Interviewer: The target is a cyclic-phosphate processing Receiver domain-containing protein from Micrococcales, possibly a single domain of it: MVLVDDTRDFKDGRPAVTARTSAEAVALLQRLDRTTIDELWLDYDLGFGDTAQPVVDHLVAAAAYGTPQEVGTIRVHSSNIRHGQRICAELVAAGYPARRSYGAGLFVRARWSPA

The starting design is a 79-residue minibinder: SEAIRRYVARVRRAAEEMAKKGPLGQALLSVVLLFAEKIARLERRGDTEVLERLMAAFRRVVARMLEVFPEAAGIVYNN

Here is the predicted structure of the unmutated complex.
Amino acid sequence: MVLVDDTRDFKDGRPAVTARTSAEAVALLQRLDRTTIDELWLDYDLGFGDTAQPVVDHLVAAAAYGTPQEVGTIRVHSSNIRHGQRICAELVAAGYPARRSYGAGLFVRARWSPA
Amino acid sequence: SEAIRRYVARVRRAAEEMAKKGPLGQALLSVVLLFAEKIARLERRGDTEVLERLMAAFRRVVARMLEVFPEAAGIVYNN
Repeated sequence: MVLVDDTRDFKDGRPAVTARTSAEAVALLQRLDRTTIDELWLDYDLGFGDTAQPVVDHLVAAAAYGTPQEVGTIRVHSSNIRHGQRICAELVAAGYPARRSYGAGLFVRARWSPA
Repeated sequence: SEAIRRYVARVRRAAEEMAKKGPLGQALLSVVLLFAEKIARLERRGDTEVLERLMAAFRRVVARMLEVFPEAAGIVYNN
């Protein structure tokens, strides 16, 4: 399971590999090439002007080349309605099993502590 | 073709400059490099149909980059 979200983790504590920026997410997906990802969760707005758009673009490129990322499902959990629906449609058009998720209650802010 | 290679090279240079601006630019550079690698492979193989699909996707990525980073247009179109 992969979570792309700048500030949150799953509330139920399910194990996930988390990327906090678009750059981290693209690098993670490249490292997981040929590894099946059961679920990929995408937030759109990643803070400080960063977004998941490059992650979507990576996935579209892989599919256009004929080697799509192996993903069981893609869940777009962004509160950004317009961009969330748009990137979901882009992923579906590329052949990915993508859908919107309305489960904001599934997340908590990350328990990051520097010390 | 040489025109494709020149276009891809200009986009790569633009993405390299945008990568200096933060994580979004860094992610765009990673995507552009992936496209560049696959475009070159398809050109060597002569796989025209897949190349055309990939180029269409690449142009959409460039359009989005220029929306976020309008300053990149000078590099993409005028180098």

How does it sit?

Designer: Its second helix runs from target Thr21, past Pro54 and His58, to Tyr65. Its third helix also meets Tyr65 and reaches target Asp57 and Glu90. All structures and outcomes here are computed predictions, not laboratory measurements. Each mutant is compared with the template, meaning the best design so far.

Interviewer: What does R64M do in the binder's third helix?

Designer: Its predicted effect is strongly negative. Binder Arg64 rests against target Gln53 and forms salt bridges with Asp57 and Glu90, despite the target's Arg86 nearby. Methionine is long but uncharged, and the mutant has no reliable docked position. Losing the salt bridges is a likely cause.

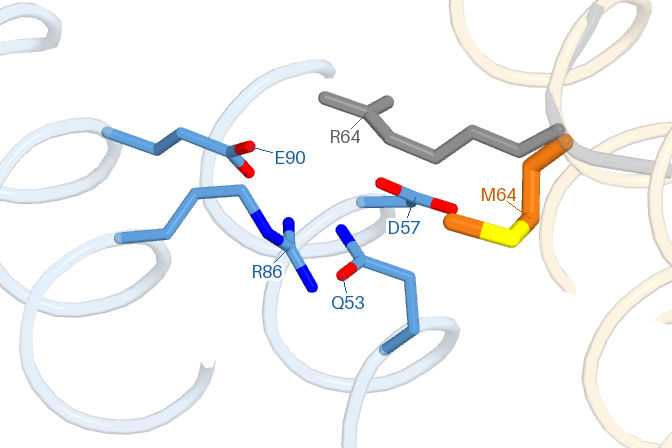
R64M laid onto the template's pose, with the old side chain gray, the new one orange, and target Gln53, Asp57, Arg86 and Glu90 blue. Here and below, any dashes link polar atoms that lie close in one sampled model; the discussion ignores those that don't recur across predictions.

Interviewer: And R41G, in the second helix?

Designer: The predicted effect is negative. Binder Arg41 only grazes target Tyr65, and glycine makes no lasting contact, although binder Arg45 gains a hydrogen bond to that tyrosine. With so little contact lost, the cost may come from glycine's tendency to loosen a helix.

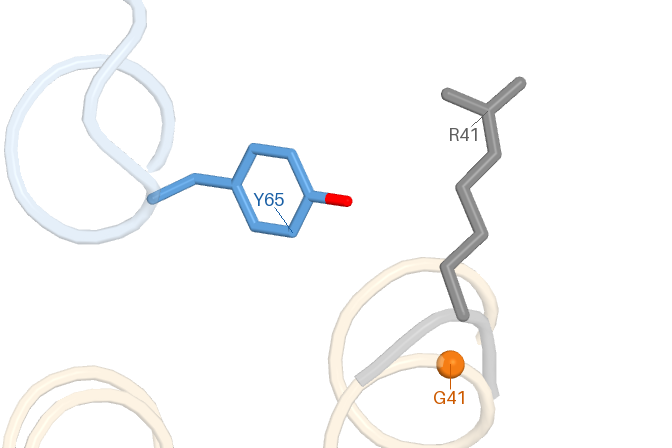
R41G beside target Tyr65.

Interviewer: What about L54A, in the third helix?

Designer: It comes out about neutral, so the template stays. Binder Leu54 brushes target Ala61, Ala64 and Tyr65, while alanine settles against Tyr65. The binder picks up contacts with target Gln30 and Ala62 but gives up some with Pro54 and Asp57, and these shifts may cancel.

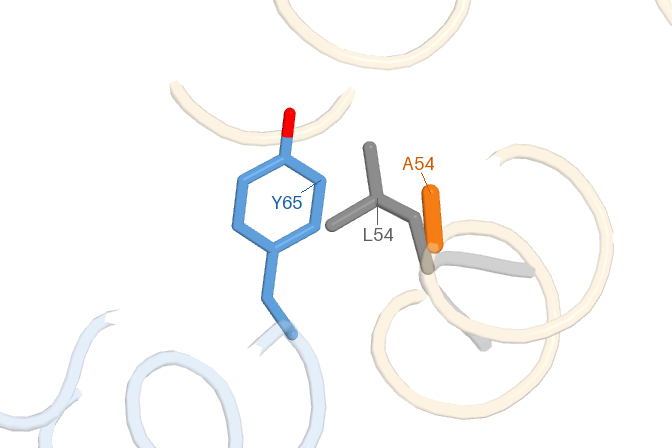
L54A near target Tyr65, with the old binder laid onto the new pose.

Interviewer: How does P23L fare?

Designer: The prediction is essentially unchanged. At the start of the binder's second helix, proline and leucine both lie against target Thr21. The site seems to accept either nonpolar side chain, and the template keeps proline.

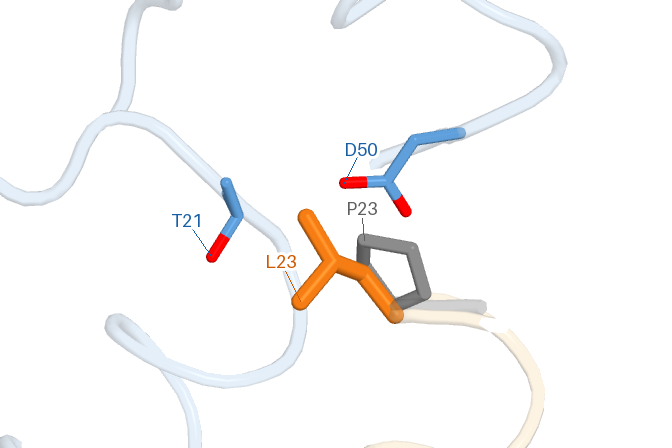
P23L with target Thr21 and Asp50.

Interviewer: What happens with V61D, in the third helix?

Designer: That mutation has a large negative predicted effect. Binder Val61 sits against target Asp57, and the mutant cannot be placed with confidence. Aspartate would bring one negative charge up to another, so repulsion is a reasonable inference.

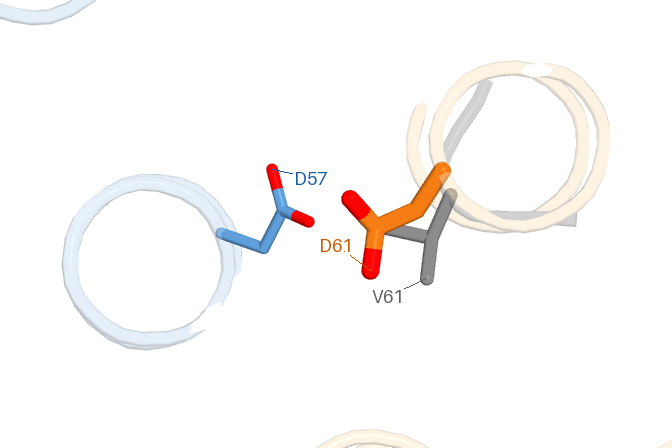
V61D laid onto the template's pose, beside target Asp57.

Interviewer: And K38V, in the second helix?

Designer: The predicted effect is sharply negative. Binder Lys38 lies against target Tyr65, whereas the valine mutant finds no dependable pose. Lysine's long hydrocarbon stem can cover an aromatic ring. Valine may be too short for that, and its branching also suits a helix less well.

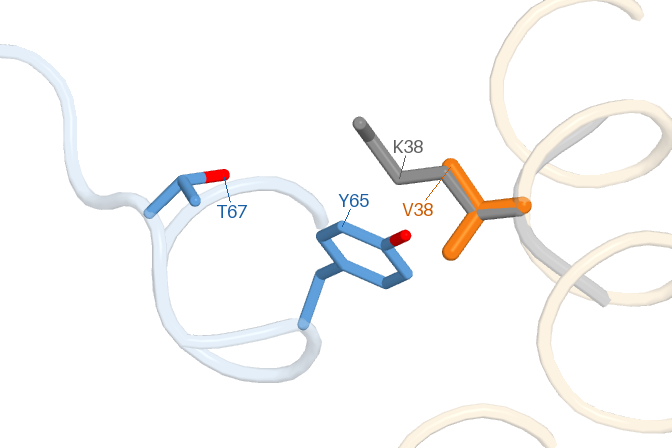
K38V laid onto the template's pose, with target Tyr65 and Thr67.

Interviewer: What does R64K do?

Designer: It is strongly negative in the prediction. Lysine keeps the charge that binder Arg64 offers target Asp57 and Glu90, yet no convincing complex emerges. Taken with the methionine mutant, this suggests the site needs arginine's reach and its broad guanidinium group, which can donate hydrogen bonds in several directions.

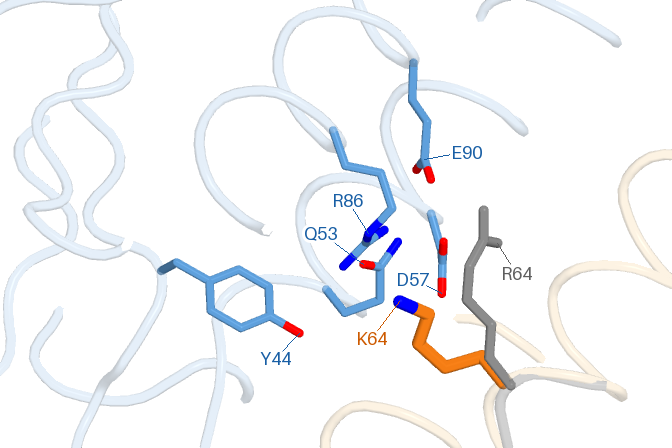
R64K laid onto the template's pose, among target Tyr44, Gln53, Asp57, Arg86 and Glu90.

Interviewer: How about V31S, midway along the second helix?

Designer: Here the predicted effect is negative. Binder Val31 nestles against target Pro54, Asp57 and His58. Serine keeps only Asp57, to which it hydrogen bonds. Binder Ala27 also loses target Ser22, and binder Leu28 loses target Pro54. The new bond apparently does not repay the lost packing.

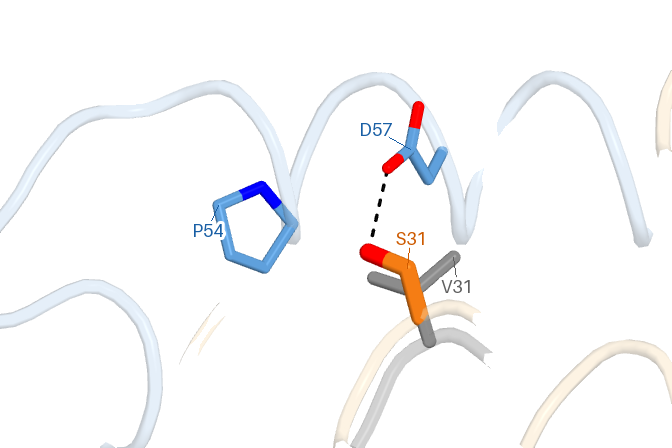
V31S with target Pro54 and Asp57, the old binder laid onto the new pose.

Interviewer: And R45W, at the end of that helix?

Designer: A negative effect is predicted. Binder Arg45 skims target Tyr65, and tryptophan holds no consistent contact with the target. So small a change in contacts does not really explain the result.

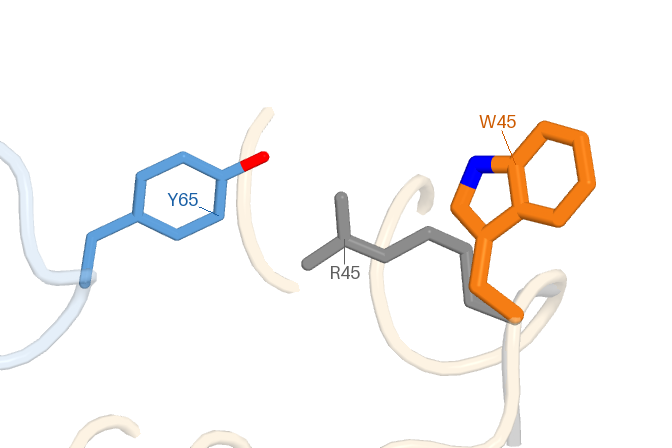
R45W near target Tyr65.

Interviewer: What comes of V50T, in the third helix?

Designer: The predicted effect is positive, and this mutant becomes the template. Threonine leans on target Tyr65 as valine does, and binder Arg45 gains a hydrogen bond to that tyrosine. The bond may help, but it also appears with R41G, so it is an incomplete explanation.

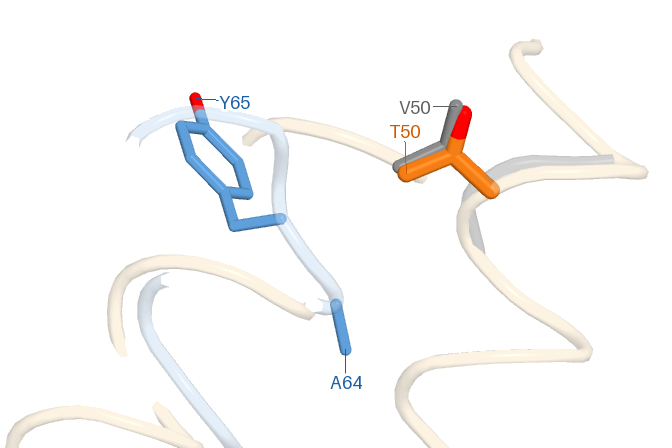
V50T with target Ala64 and Tyr65.

Interviewer: What about L24Y, early in the second helix?

Designer: This mutation is positive in the prediction and joins V50T in the template. Binder Leu24 touches target Pro54, while tyrosine keeps that contact and extends to Asp50 in the target's loop. Elsewhere, binder Leu34 engages target His58 and binder Leu28 leaves target Pro54. The flat ring plausibly covers this junction of loop and helix better.

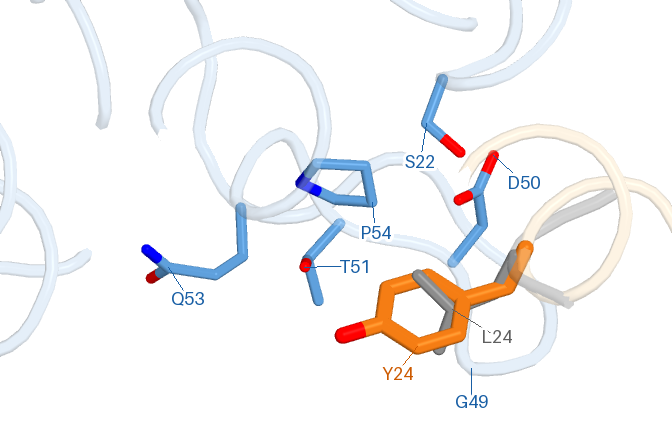
L24Y among target Ser22, Gly49, Asp50, Thr51, Gln53 and Pro54.

Interviewer: And A27S, a turn further along?

Designer: Its predicted effect is strongly negative. Serine keeps binder Ala27's contacts with target Ser22, Ala23 and Pro54, and adds a hydrogen bond to Ser22. However, binder Pro23, Val31 and Leu54 lose target Thr21, His58 and Ala64, respectively. The spot may be so snug that even a hydroxyl shifts the binder.

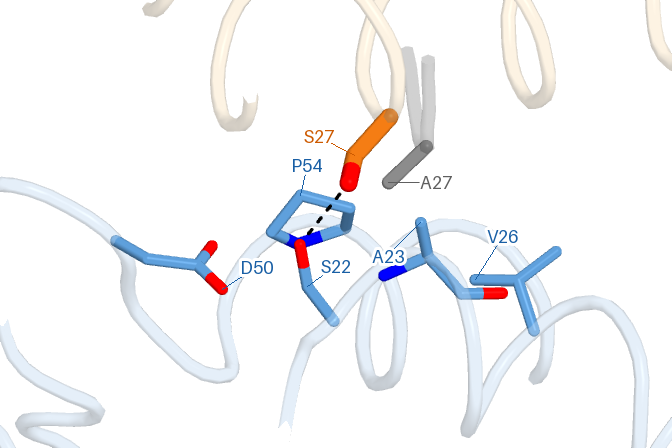
A27S with target Ser22, Ala23, Val26, Asp50 and Pro54.

Interviewer: What does A27R do?

Designer: Again the predicted effect is large and negative. Alanine fits against target Ser22, Ala23 and Pro54, but with arginine the binder's placement becomes uncertain. That agrees with a site that has room for little more than a methyl group.

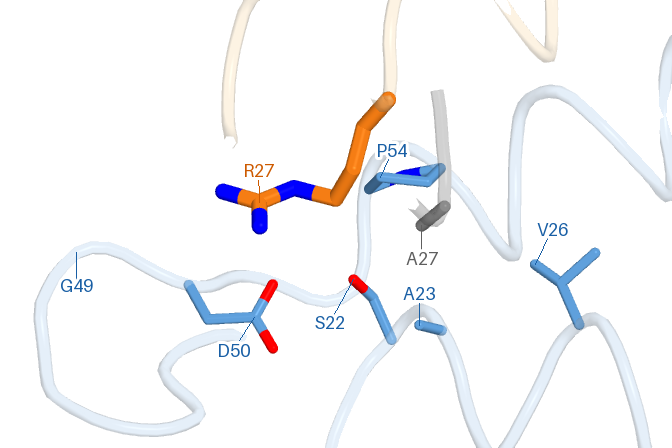
A27R among target Ser22, Ala23, Val26, Gly49, Asp50 and Pro54.

Interviewer: How does Y24W fare?

Designer: The mutant shows a strongly negative predicted effect. Tryptophan retains binder Tyr24's contacts with target Asp50 and Pro54 and adds Gly49 and Thr51, while distant binder Leu54 loses target Ala64. The larger ring may disturb how the binder sits, though the contacts do not account for the size of the drop.

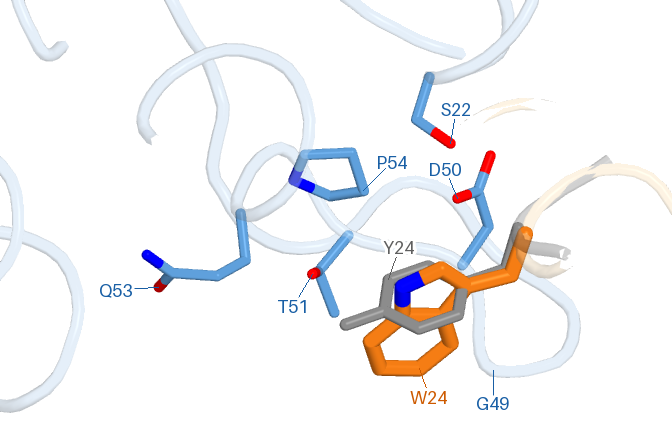
Y24W with target Gly49, Asp50, Thr51 and Pro54.

Interviewer: And L34E, in the second helix?

Designer: The predicted effect is strongly positive, so the template now carries L34E too. Binder Leu34 simply rests on target His58. Glutamate preserves that packing and hydrogen bonds to target His58 and Gln30, while binder Ser30 gains a backbone hydrogen bond to that glutamine. A carboxylate probably suits this polar patch because it accepts bonds that leucine cannot.

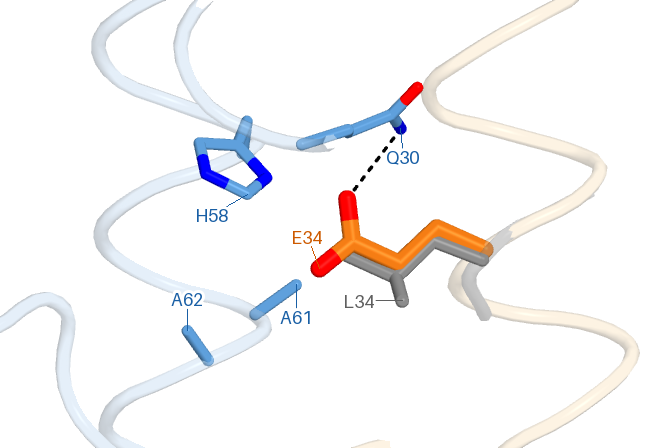
L34E with target Gln30, His58, Ala61 and Ala62.

Interviewer: What happens with T50M?

Designer: The predicted effect is neutral, and threonine stays. Methionine meets target Tyr65 as binder Thr50 does, and binder Leu54 slips off target Ala61. The extra length brings no evident benefit.

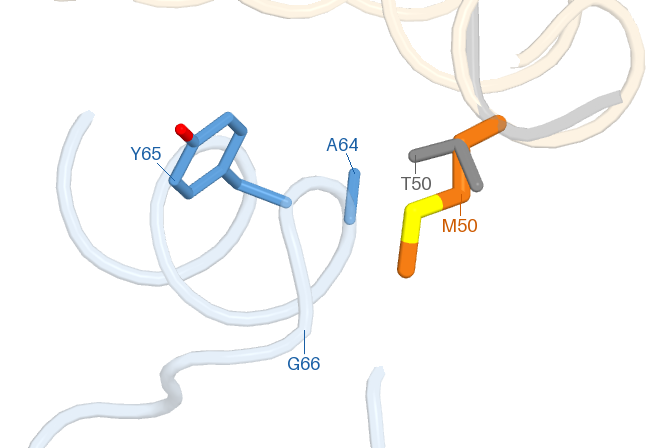
T50M beside target Ala64, Tyr65 and Gly66.

Interviewer: What about Y24E?

Designer: That one is predicted to be negative. Binder Tyr24 lies against target Asp50 and Pro54, but glutamate only brushes the target's Phe48, Gly49 and Asp50, and binder Pro23 loses target Thr21. Removing the ring and putting an acid near Asp50 could both contribute.

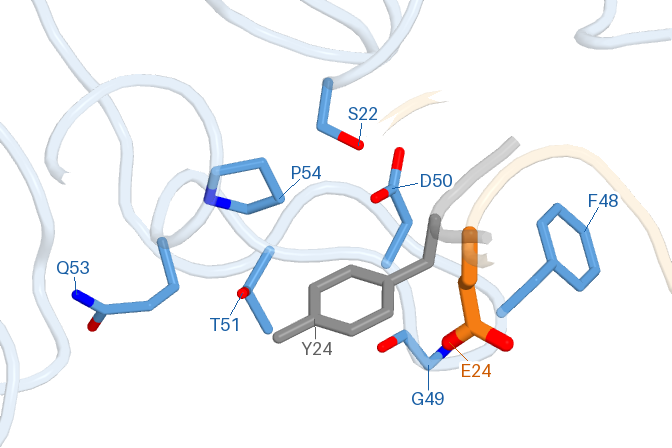
Y24E with target Phe48, Gly49, Asp50 and Pro54.

Interviewer: And T50F?

Designer: It makes no real difference to the prediction and is not kept. Phenylalanine takes over threonine's contact with target Tyr65, and binder Glu34 adds one with target Ala61. Offering that tyrosine an aromatic partner appears to give no advantage.

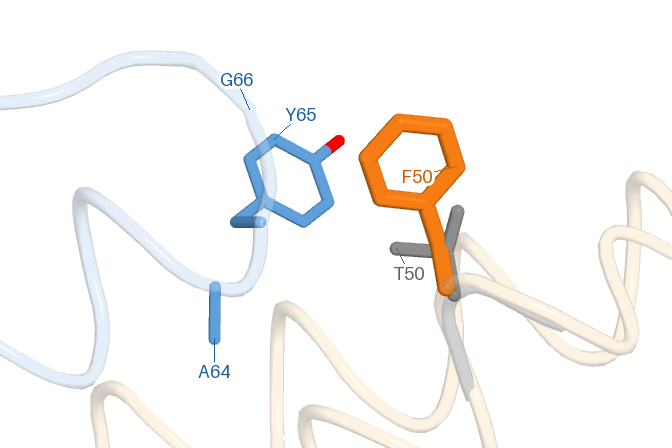
T50F beside target Ala64, Tyr65 and Gly66.

Interviewer: Which design is best overall?

Designer: The one carrying L24Y, L34E and V50T. Their combined predicted effect is strongly positive relative to the start, and the interface is modelled with confidence. Its sequence is: SEAIRRYVARVRRAAEEMAKKGPYGQALLSVVLEFAEKIARLERRGDTETLERLMAAFRRVVARMLEVFPEAAGIVYNN

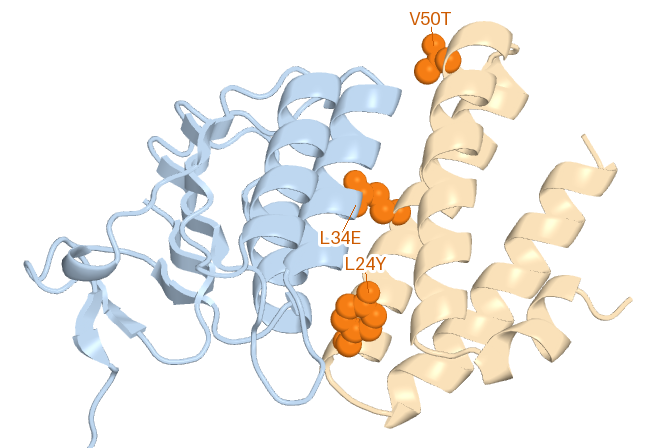
The whole final complex, with the target pale blue, the binder pale orange, and the side chains changed by L24Y, L34E and V50T as orange spheres.

Interviewer: So what does this target want from a binder?

Designer: The predictions favor arginine at binder position 64, pairing with target Asp57 and Glu90, and glutamate at binder position 34, bonding to target Gln30 and His58. Around target Pro54 they favor a close fit from the binder: a tiny Ala27, a nonpolar Val31, and Tyr24 over leucine, tryptophan or glutamate.

Near target Tyr65, they favor keeping the binder's long Lys38, Arg41 and Arg45. Binder position 50 is more permissive, with threonine ahead of valine and about level with methionine and phenylalanine. Binder Phe35 and Leu42 supply nonpolar contacts to target Ala61 and Tyr65, though no mutant tests them.

The predictions argue against swapping binder Arg64 for lysine or methionine, enlarging binder Ala27, or placing an acid against target Asp57 or Asp50. They also disfavor polar side chains that gain a hydrogen bond at the expense of the surrounding packing.